Engineer: The surface this antibody Fv covers is mostly helical: two stretches of helix and an adjoining loop on L-2-amino-thiazoline-4-carboxylic acid hydrolase from Pseudomonadota.

The target sequence is MSTNDLEKQLARKERDWQSMIRITHDFFHAWRKSVKDKHGEAAAKEMELAFWENVGVGTGEMYLKRGGKPEDLEQIAFTMQRASDVMGETAHMNKDGKDVLVVHTACPWMDSFRAAGLPNQCGEGCDRWFQVAAQTISPKVRVVTESQLPRGGDTCTRRFTLIG

The starting design is VH: EVQLVESGGGVVQPGGSLRLSCAASGFTFSSYFMSWIRQAPGKGLEWVSGISNIYDVTYYRDSVKGRFTISRDNSRKTLYLQMNSLRAEDTAVYYCARGLKGVPARFSAGYWGQGTTVTVSS VL: DIVMTQTPLSLPVTPGEPASISCRSNQDLLSVSGNNLLEWYLQKPGQSPRLLIYKASKRASGVPDRFSGSGAGTDFTLRISRVEAEDVGVYYCMQLLYRPPTFGQGTKVDIK

Computed backbone of the complex, before any changes:
Amino acid sequence: MSTNDLEKQLARKERDWQSMIRITHDFFHAWRKSVKDKHGEAAAKEMELAFWENVGVGTGEMYLKRGGKPEDLEQIAFTMQRASDVMGETAHMNKDGKDVLVVHTACPWMDSFRAAGLPNQCGEGCDRWFQVAAQTISPKVRVVTESQLPRGGDTCTRRFTLIG
Amino acid sequence: EVQLVESGGGVVQPGGSLRLSCAASGFTFSSYFMSWIRQAPGKGLEWVSGISNIYDVTYYRDSVKGRFTISRDNSRKTLYLQMNSLRAEDTAVYYCARGLKGVPARFSAGYWGQGTTVTVSS
Amino acid sequence: DIVMTQTPLSLPVTPGEPASISCRSNQDLLSVSGNNLLEWYLQKPGQSPRLLIYKASKRASGVPDRFSGSGAGTDFTLRISRVEAEDVGVYYCMQLLYRPPTFGQGTKVDIK
């Protein structure tokens, strides 16, 4: 197999991955629109937050099932950063003393929420996912959002802290 | 309509084993967090173990961890508790409990069975 | 483990009068979703426990409205506005935010 053939295969896989990210966002927004159209915006917001809480519980339980340590902030934050990477979100980790930061510098949720007619409204659900996933892993792990792209910040920054 | 029926209790010597079963009916078994809760004679309630509905994540109180194994069989709508290395302090009525629906409510005990008695004595 | 302290442990009551049971946690029970993860259970003599109150203040299905829960954080109260003879039994609070979930010692409610 030539180097040219491998490069073409990689390019196709990259396009397929980007398509899956888009399809995933399309599924969420189609569902949310169905709730809004049938029950109104207040119900859609309530159900959106419930959706991200359920996803958060699943994230936290999978971490535990795979042997993740409940009070290892780096391992917890890394798990959430990896989930972000798979979804095409541009994120990295920083240490700050005993705390760990997960920092998003770009996020396709900004674009898909804008396209759905909900500009700058992706932050609350995202915060809920982080907070519930962490609390599912351990109630001693606190996540605080320090900045958000949809609120004019340069990043979405979440700080993981161990309480007690 | 919701029914939880425990079985498998009995008398066993210290160090012995028992397997408890909880047959469930009247609800979609695979959709709920399930728990075992016990009550020693004349004592209060003590949570023992739980198992999630999403990924079957298991939870144990420290005093039973490594000795007890919770499991579920969604096709048979049955919850299990395998109890090994039993001790006198494990003597209790063991209740099967189902969580609440809706908001993630791990560890809640919305519905209870009648209980099955485990006696560990020499 | 989180310690749940109930007071009183024994509560003699007269039918028709109000009753209150206190439950204190040594840790704050407010979840990130804004819910106090505190439940109340009643075990009538010879019966299995029954859920009365969840999320500190919400009545479970089929629970009479004379039962109410209140409180937040570390301090919670179960109130029976007008005690009936059928309310006799042991009342337990339980926290379910921290692992493992833990019960209070129980409050035995009995007729004077």

Analyst: All structures and binding outcomes here come from computation, not measurement. Numbering is sequential along each chain. Binder residues carry HC or LC for heavy or light chain, and all others are the target's.

Engineer: What do HC S52K and LC V32T do?

Analyst: They bring a large predicted loss. Originally HC S52 hydrogen-bonds to E61, while LC V32 rests against Q131, V132 and Q135. The variant cannot be placed reliably, so its contacts offer no explanation. The start remains the reference, the best design so far, on which each step builds.

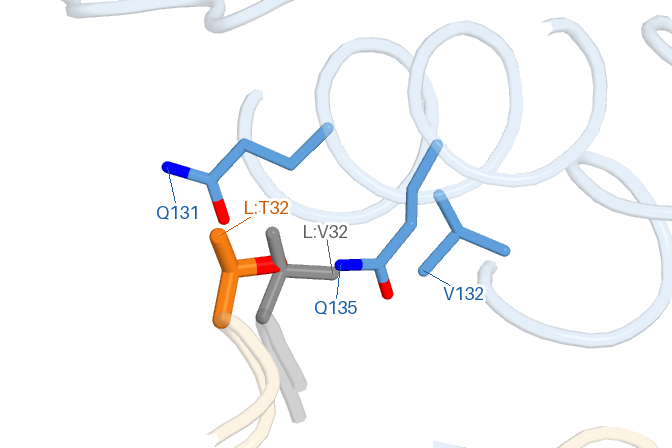
LC V32T overlaid on the earlier pose, with the old side chain gray, the new one orange, and target Q131, V132 and Q135 blue. The close-ups each come from a single predicted structure, whose polar contacts are dashed; the text follows the consensus of the predictions, so the two can differ.

Engineer: And HC Y55F with LC S31D?

Analyst: A predicted gain, making this the reference. Without its hydroxyl, the ring still covers G58, E61 and M62 but no longer packs against K65. LC D31, like the serine, only grazes Q135. Elsewhere, HC V103 replaces HC P104 against target V57, and HC R106 leaves T136 for a salt bridge with E61. That charge pairing may help, though neither mutation can be credited alone.

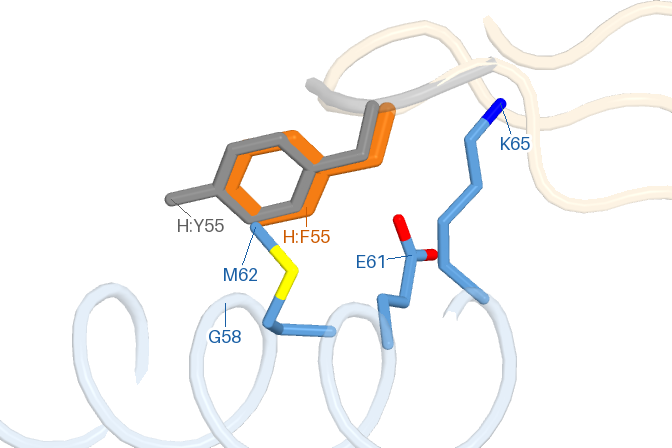
HC Y55F beside target G58, E61, M62 and K65.

Engineer: How about HC I54R and LC L97Y?

Analyst: The prediction is essentially unchanged, so the reference stays. HC I54 only brushes target V57 and E61, whereas arginine hydrogen-bonds to the N54 backbone. LC Y97 keeps leucine's packing against Q135 and P139 and adds a hydrogen bond to R142. Extra bonds need not improve a design.

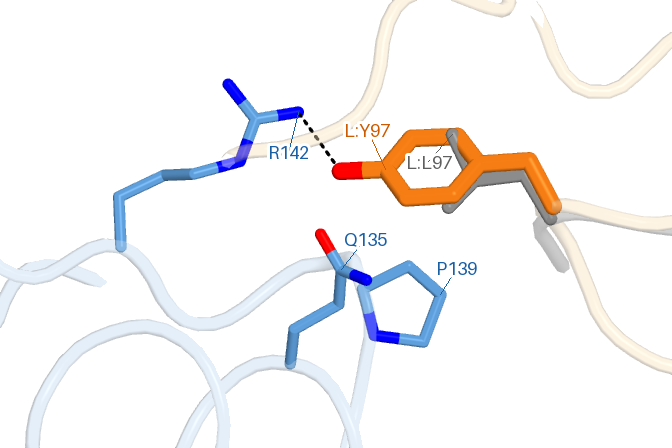
LC L97Y with target Q135, P139 and R142.

Engineer: What follows from HC F55Y and LC L96F?

Analyst: This step gives a predicted gain, and both mutations carry forward. The restored tyrosine packs against K65 again, and HC R106 adds contact with target V57. Neither residue at LC 96 touches the target consistently, so any contribution there is presumably indirect.

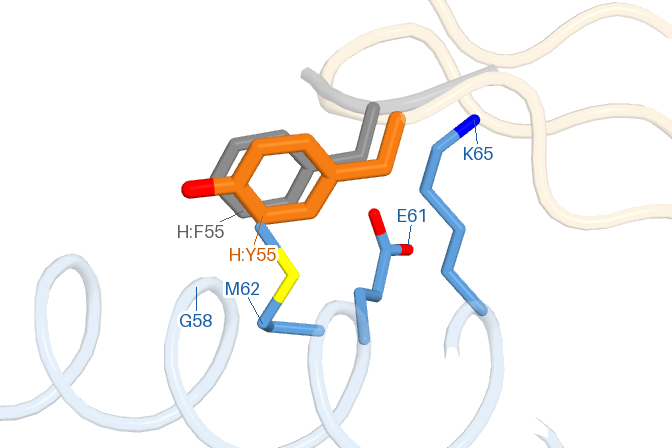
HC F55Y beside target G58, E61, M62 and K65.

Engineer: Suppose we take HC Y55K and LC Y98S.

Analyst: The predicted loss is large, with no dependable pose. The mutations remove two rings, one lying across G58, E61, M62 and K65, the other against P139. A flexible lysine and a small serine probably cannot replace those broad surfaces.

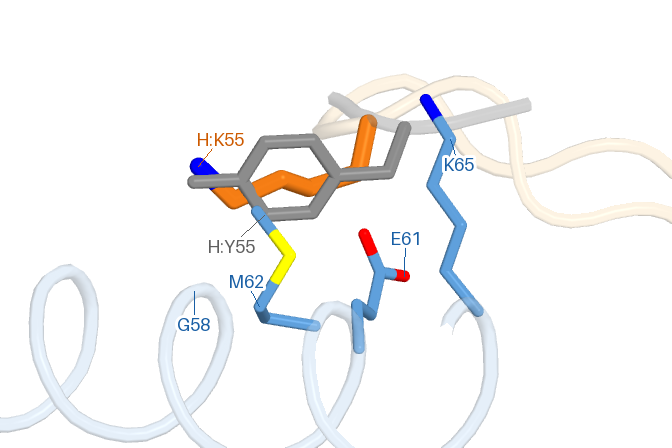
HC Y55K with target G58, E61, M62 and K65.

Engineer: What about HC I54R paired with LC R99H?

Analyst: That is a predicted loss. HC R54 reaches the N54 backbone and G58, but histidine drops the hydrogen bonds LC R99 makes to the T136 and I137 backbone. HC R106 also abandons target V57 and E61 for T136. Since HC I54R appears in an earlier neutral pair, LC R99H is the likelier cause.

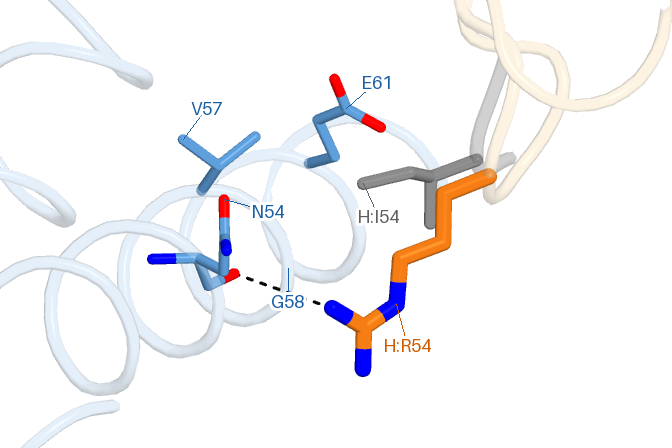
HC I54R near target N54, V57, G58 and E61.

Engineer: And HC Y55L with LC R99S?

Analyst: Also a predicted loss. Leucine packs against E61 and M62 but not G58 or K65, and serine makes neither of the arginine's backbone bonds. HC R106 again trades its salt bridge for T136. Either mutation could be responsible.

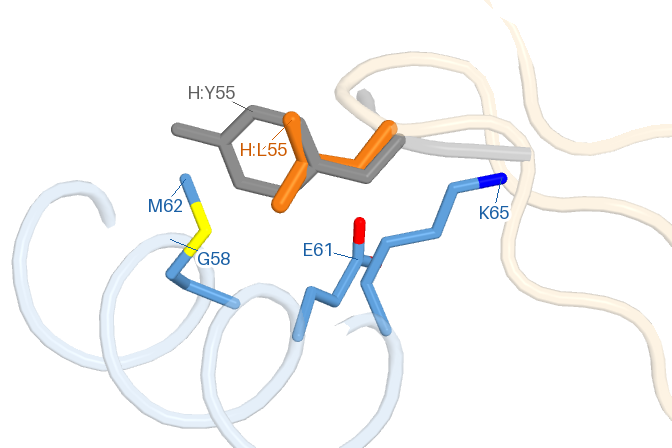
HC Y55L beside target G58, E61, M62 and K65.

Engineer: Where do HC I54N and LC D31G land?

Analyst: At a predicted loss, which the contacts do not explain. HC N54 gains a hydrogen bond to E61, and LC G31 skims Q135 just as the aspartate does.

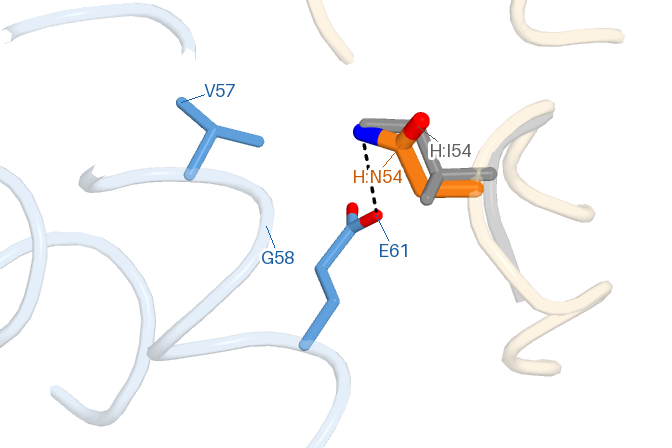
HC I54N near target V57, G58 and E61.

Engineer: How do HC N53D and LC D31N fare?

Analyst: They produce a large predicted loss. HC 53 has no consistent target contact before or after, and LC 31 stays marginal. However, LC V32 loses its packing against V132, and LC L97 against Q135, suggesting that peripheral residues help position the loops.

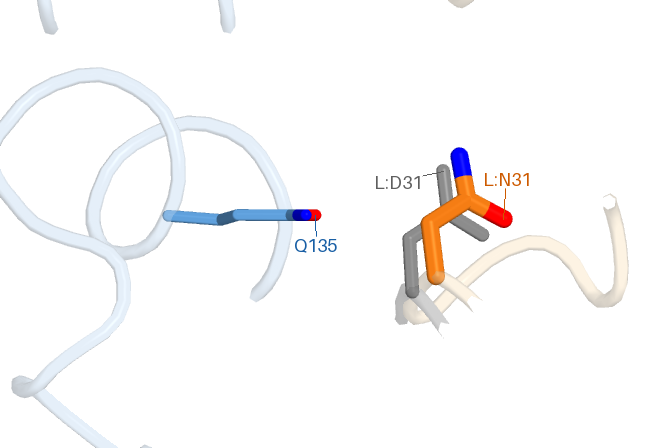
LC D31N next to target Q135.

Engineer: What of HC Y55W plus HC R106E?

Analyst: A large predicted loss results. Tryptophan hydrogen-bonds to the G58 backbone but gives up tyrosine's K65 contacts. Glutamate at HC 106 hardly reaches target V57 and loses the salt bridge; it may also be repelled by E61.

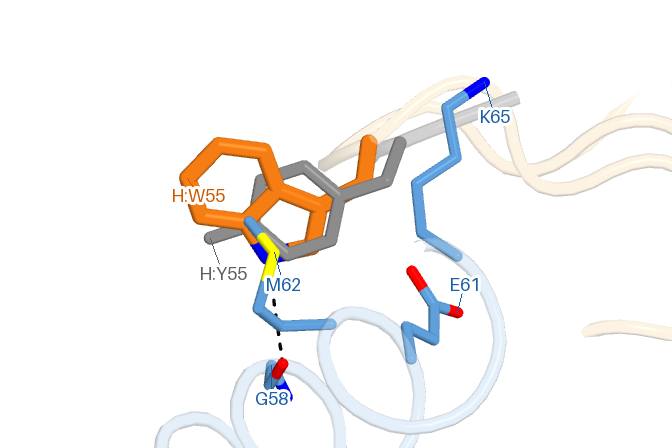
HC Y55W beside target G58, E61, M62 and K65.

Engineer: And HC R106Q with LC D31Q?

Analyst: Again the predicted loss is large. HC Q106 offers E61 a neutral hydrogen bond in place of a salt bridge. LC Q31 now packs against and hydrogen-bonds to Q135, but the LC V32 backbone loses its own bond there. The new contacts seem poor substitutes.

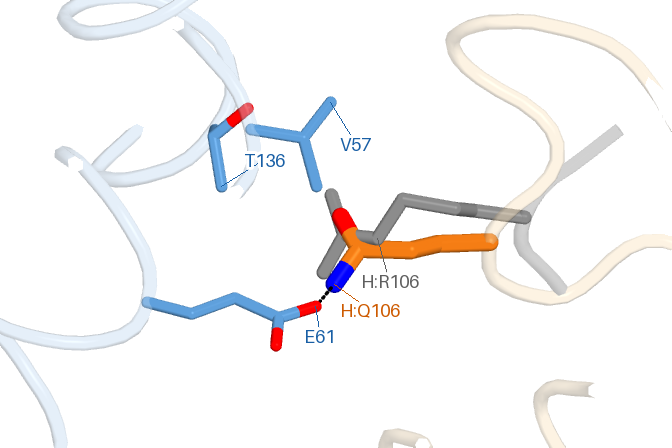
HC R106Q with target V57, E61 and T136.

Engineer: What happens with HC S52Y and LC L97R?

Analyst: A large predicted loss, and no trustworthy pose. Tyrosine may be too bulky where serine bonds to E61, as lysine may be earlier. Arginine also puts a charge where leucine lies against Q135 and P139.

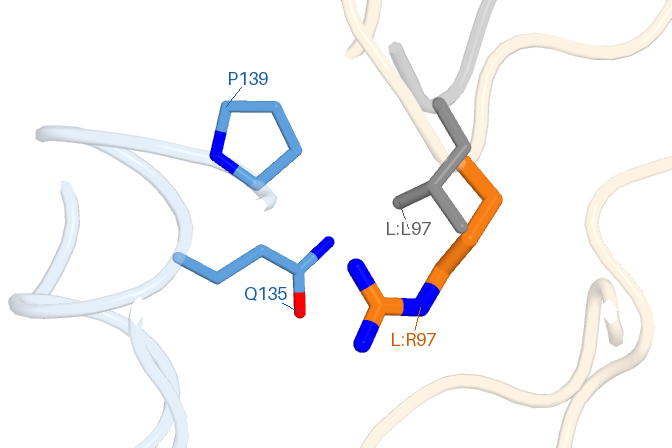
LC L97R with target Q135 and P139.

Engineer: Consider HC I54H and LC R99S.

Analyst: The pair shows a large predicted loss. Histidine engages target V57 and E61 more closely than isoleucine, but the binder shifts, the LC R99 bonds vanish, and HC R106 loses its salt bridge. The local packing apparently cannot compensate.

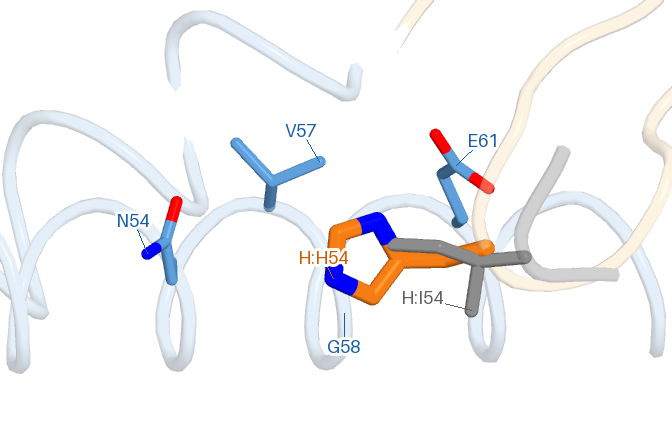
HC I54H near target N54, V57, G58 and E61.

Engineer: What do HC I54V and HC V57T give?

Analyst: A predicted loss. HC V54 remains at the fringe, while HC T57 keeps valine's packing against E61 and K65 and adds a hydrogen bond to the E61 backbone. HC R106 slips off target V57, which may contribute.

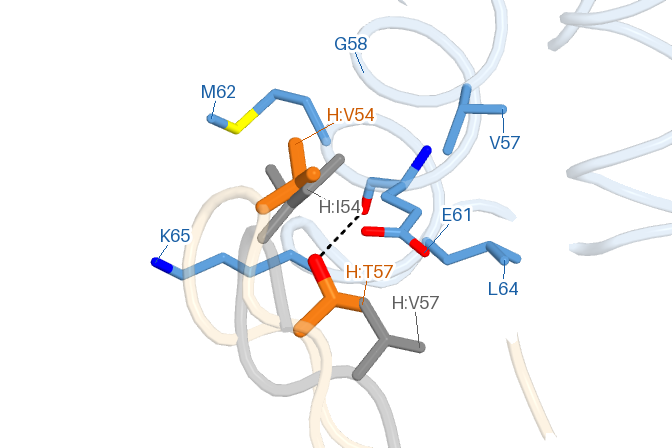
HC V57T and HC I54V among target V57, G58, E61, M62, L64 and K65.

Engineer: How about LC S33R with LC R99K?

Analyst: These lead to a large predicted loss. LC R33 replaces serine's hydrogen bond to E53 with a salt bridge, but sits near the likewise positive R128. LC K99 keeps the charge yet loses the backbone bonds, suggesting that arginine's reach and forked tip matter. LC Y98 picks up K140, while LC V32 loses V132.

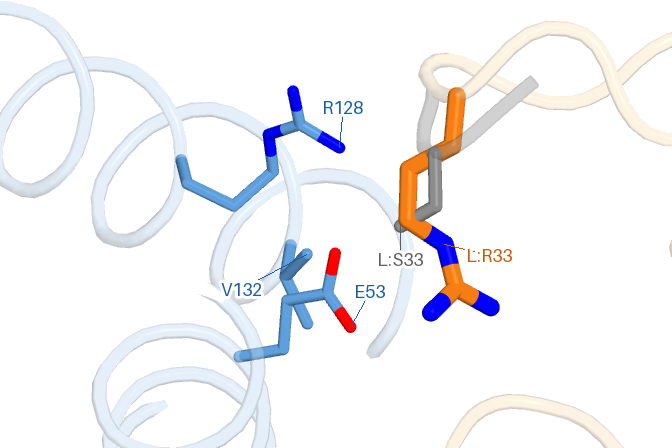
LC S33R with target E53, R128 and V132.

Engineer: And HC Y55F alongside LC L97T?

Analyst: The outcome is a large predicted loss. Phenylalanine keeps tyrosine's contacts here, whereas the shorter, polar threonine leaves Q135 and scarcely meets P139. That points toward LC L97T without isolating it.

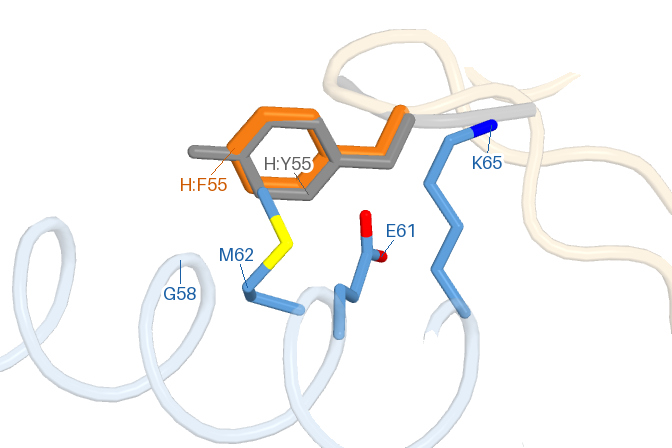
HC Y55F with target G58, E61, M62 and K65.

Engineer: What about HC V57A and LC D31N?

Analyst: They give a large predicted loss, with no reliable placement. Alanine trims a side chain that leans on E61 and K65, but LC D31N also appears in an earlier large loss, so either could matter.

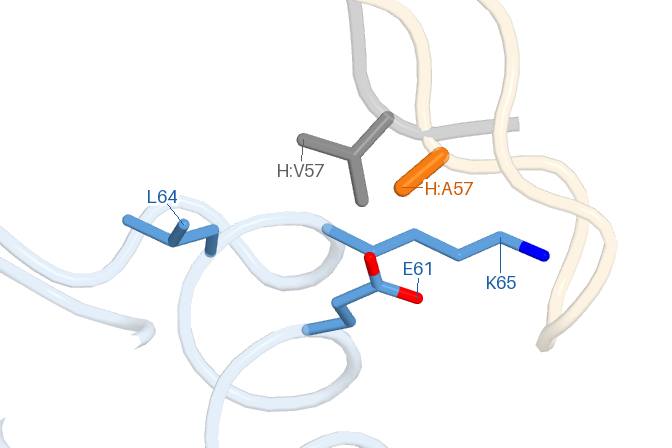
HC V57A near target E61, L64 and K65.

Engineer: Which design is best overall?

Analyst: The reference from the fourth step, a large predicted gain over the start. With HC Y55 restored, it differs only by LC S31D and LC L96F. Its modelled interface is moderately confident.

Its sequence is VH: EVQLVESGGGVVQPGGSLRLSCAASGFTFSSYFMSWIRQAPGKGLEWVSGISNIYDVTYYRDSVKGRFTISRDNSRKTLYLQMNSLRAEDTAVYYCARGLKGVPARFSAGYWGQGTTVTVSS VL: DIVMTQTPLSLPVTPGEPASISCRSNQDLLDVSGNNLLEWYLQKPGQSPRLLIYKASKRASGVPDRFSGSGAGTDFTLRISRVEAEDVGVYYCMQFLYRPPTFGQGTKVDIK

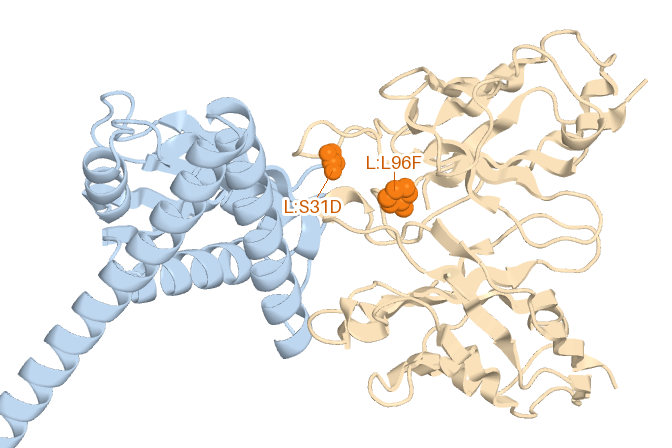
The final complex, target pale blue and binder pale orange, with side chains that differ from the start as orange spheres.

Engineer: So what does this target want from a binder?

Analyst: Around E61, the predictions favor a small hydrogen-bonding serine at HC 52, an aromatic ring at HC 55, valine at HC 57 and arginine at HC 106 for the salt bridge. From Q131 to P139, they favor packing by LC V32, LC L97 and LC Y98, with LC R99 bonding to the target backbone. LC S33 supplies a small polar partner for E53, and LC D31 and LC F96 are favored together despite little direct contact.

Because the mutations come in pairs, each single preference is an inference. Still, the predictions argue against bulk at HC 52, shrinking the packing side chains, adding positive charge near R128, or replacing either arginine, even when a new hydrogen bond comes in exchange.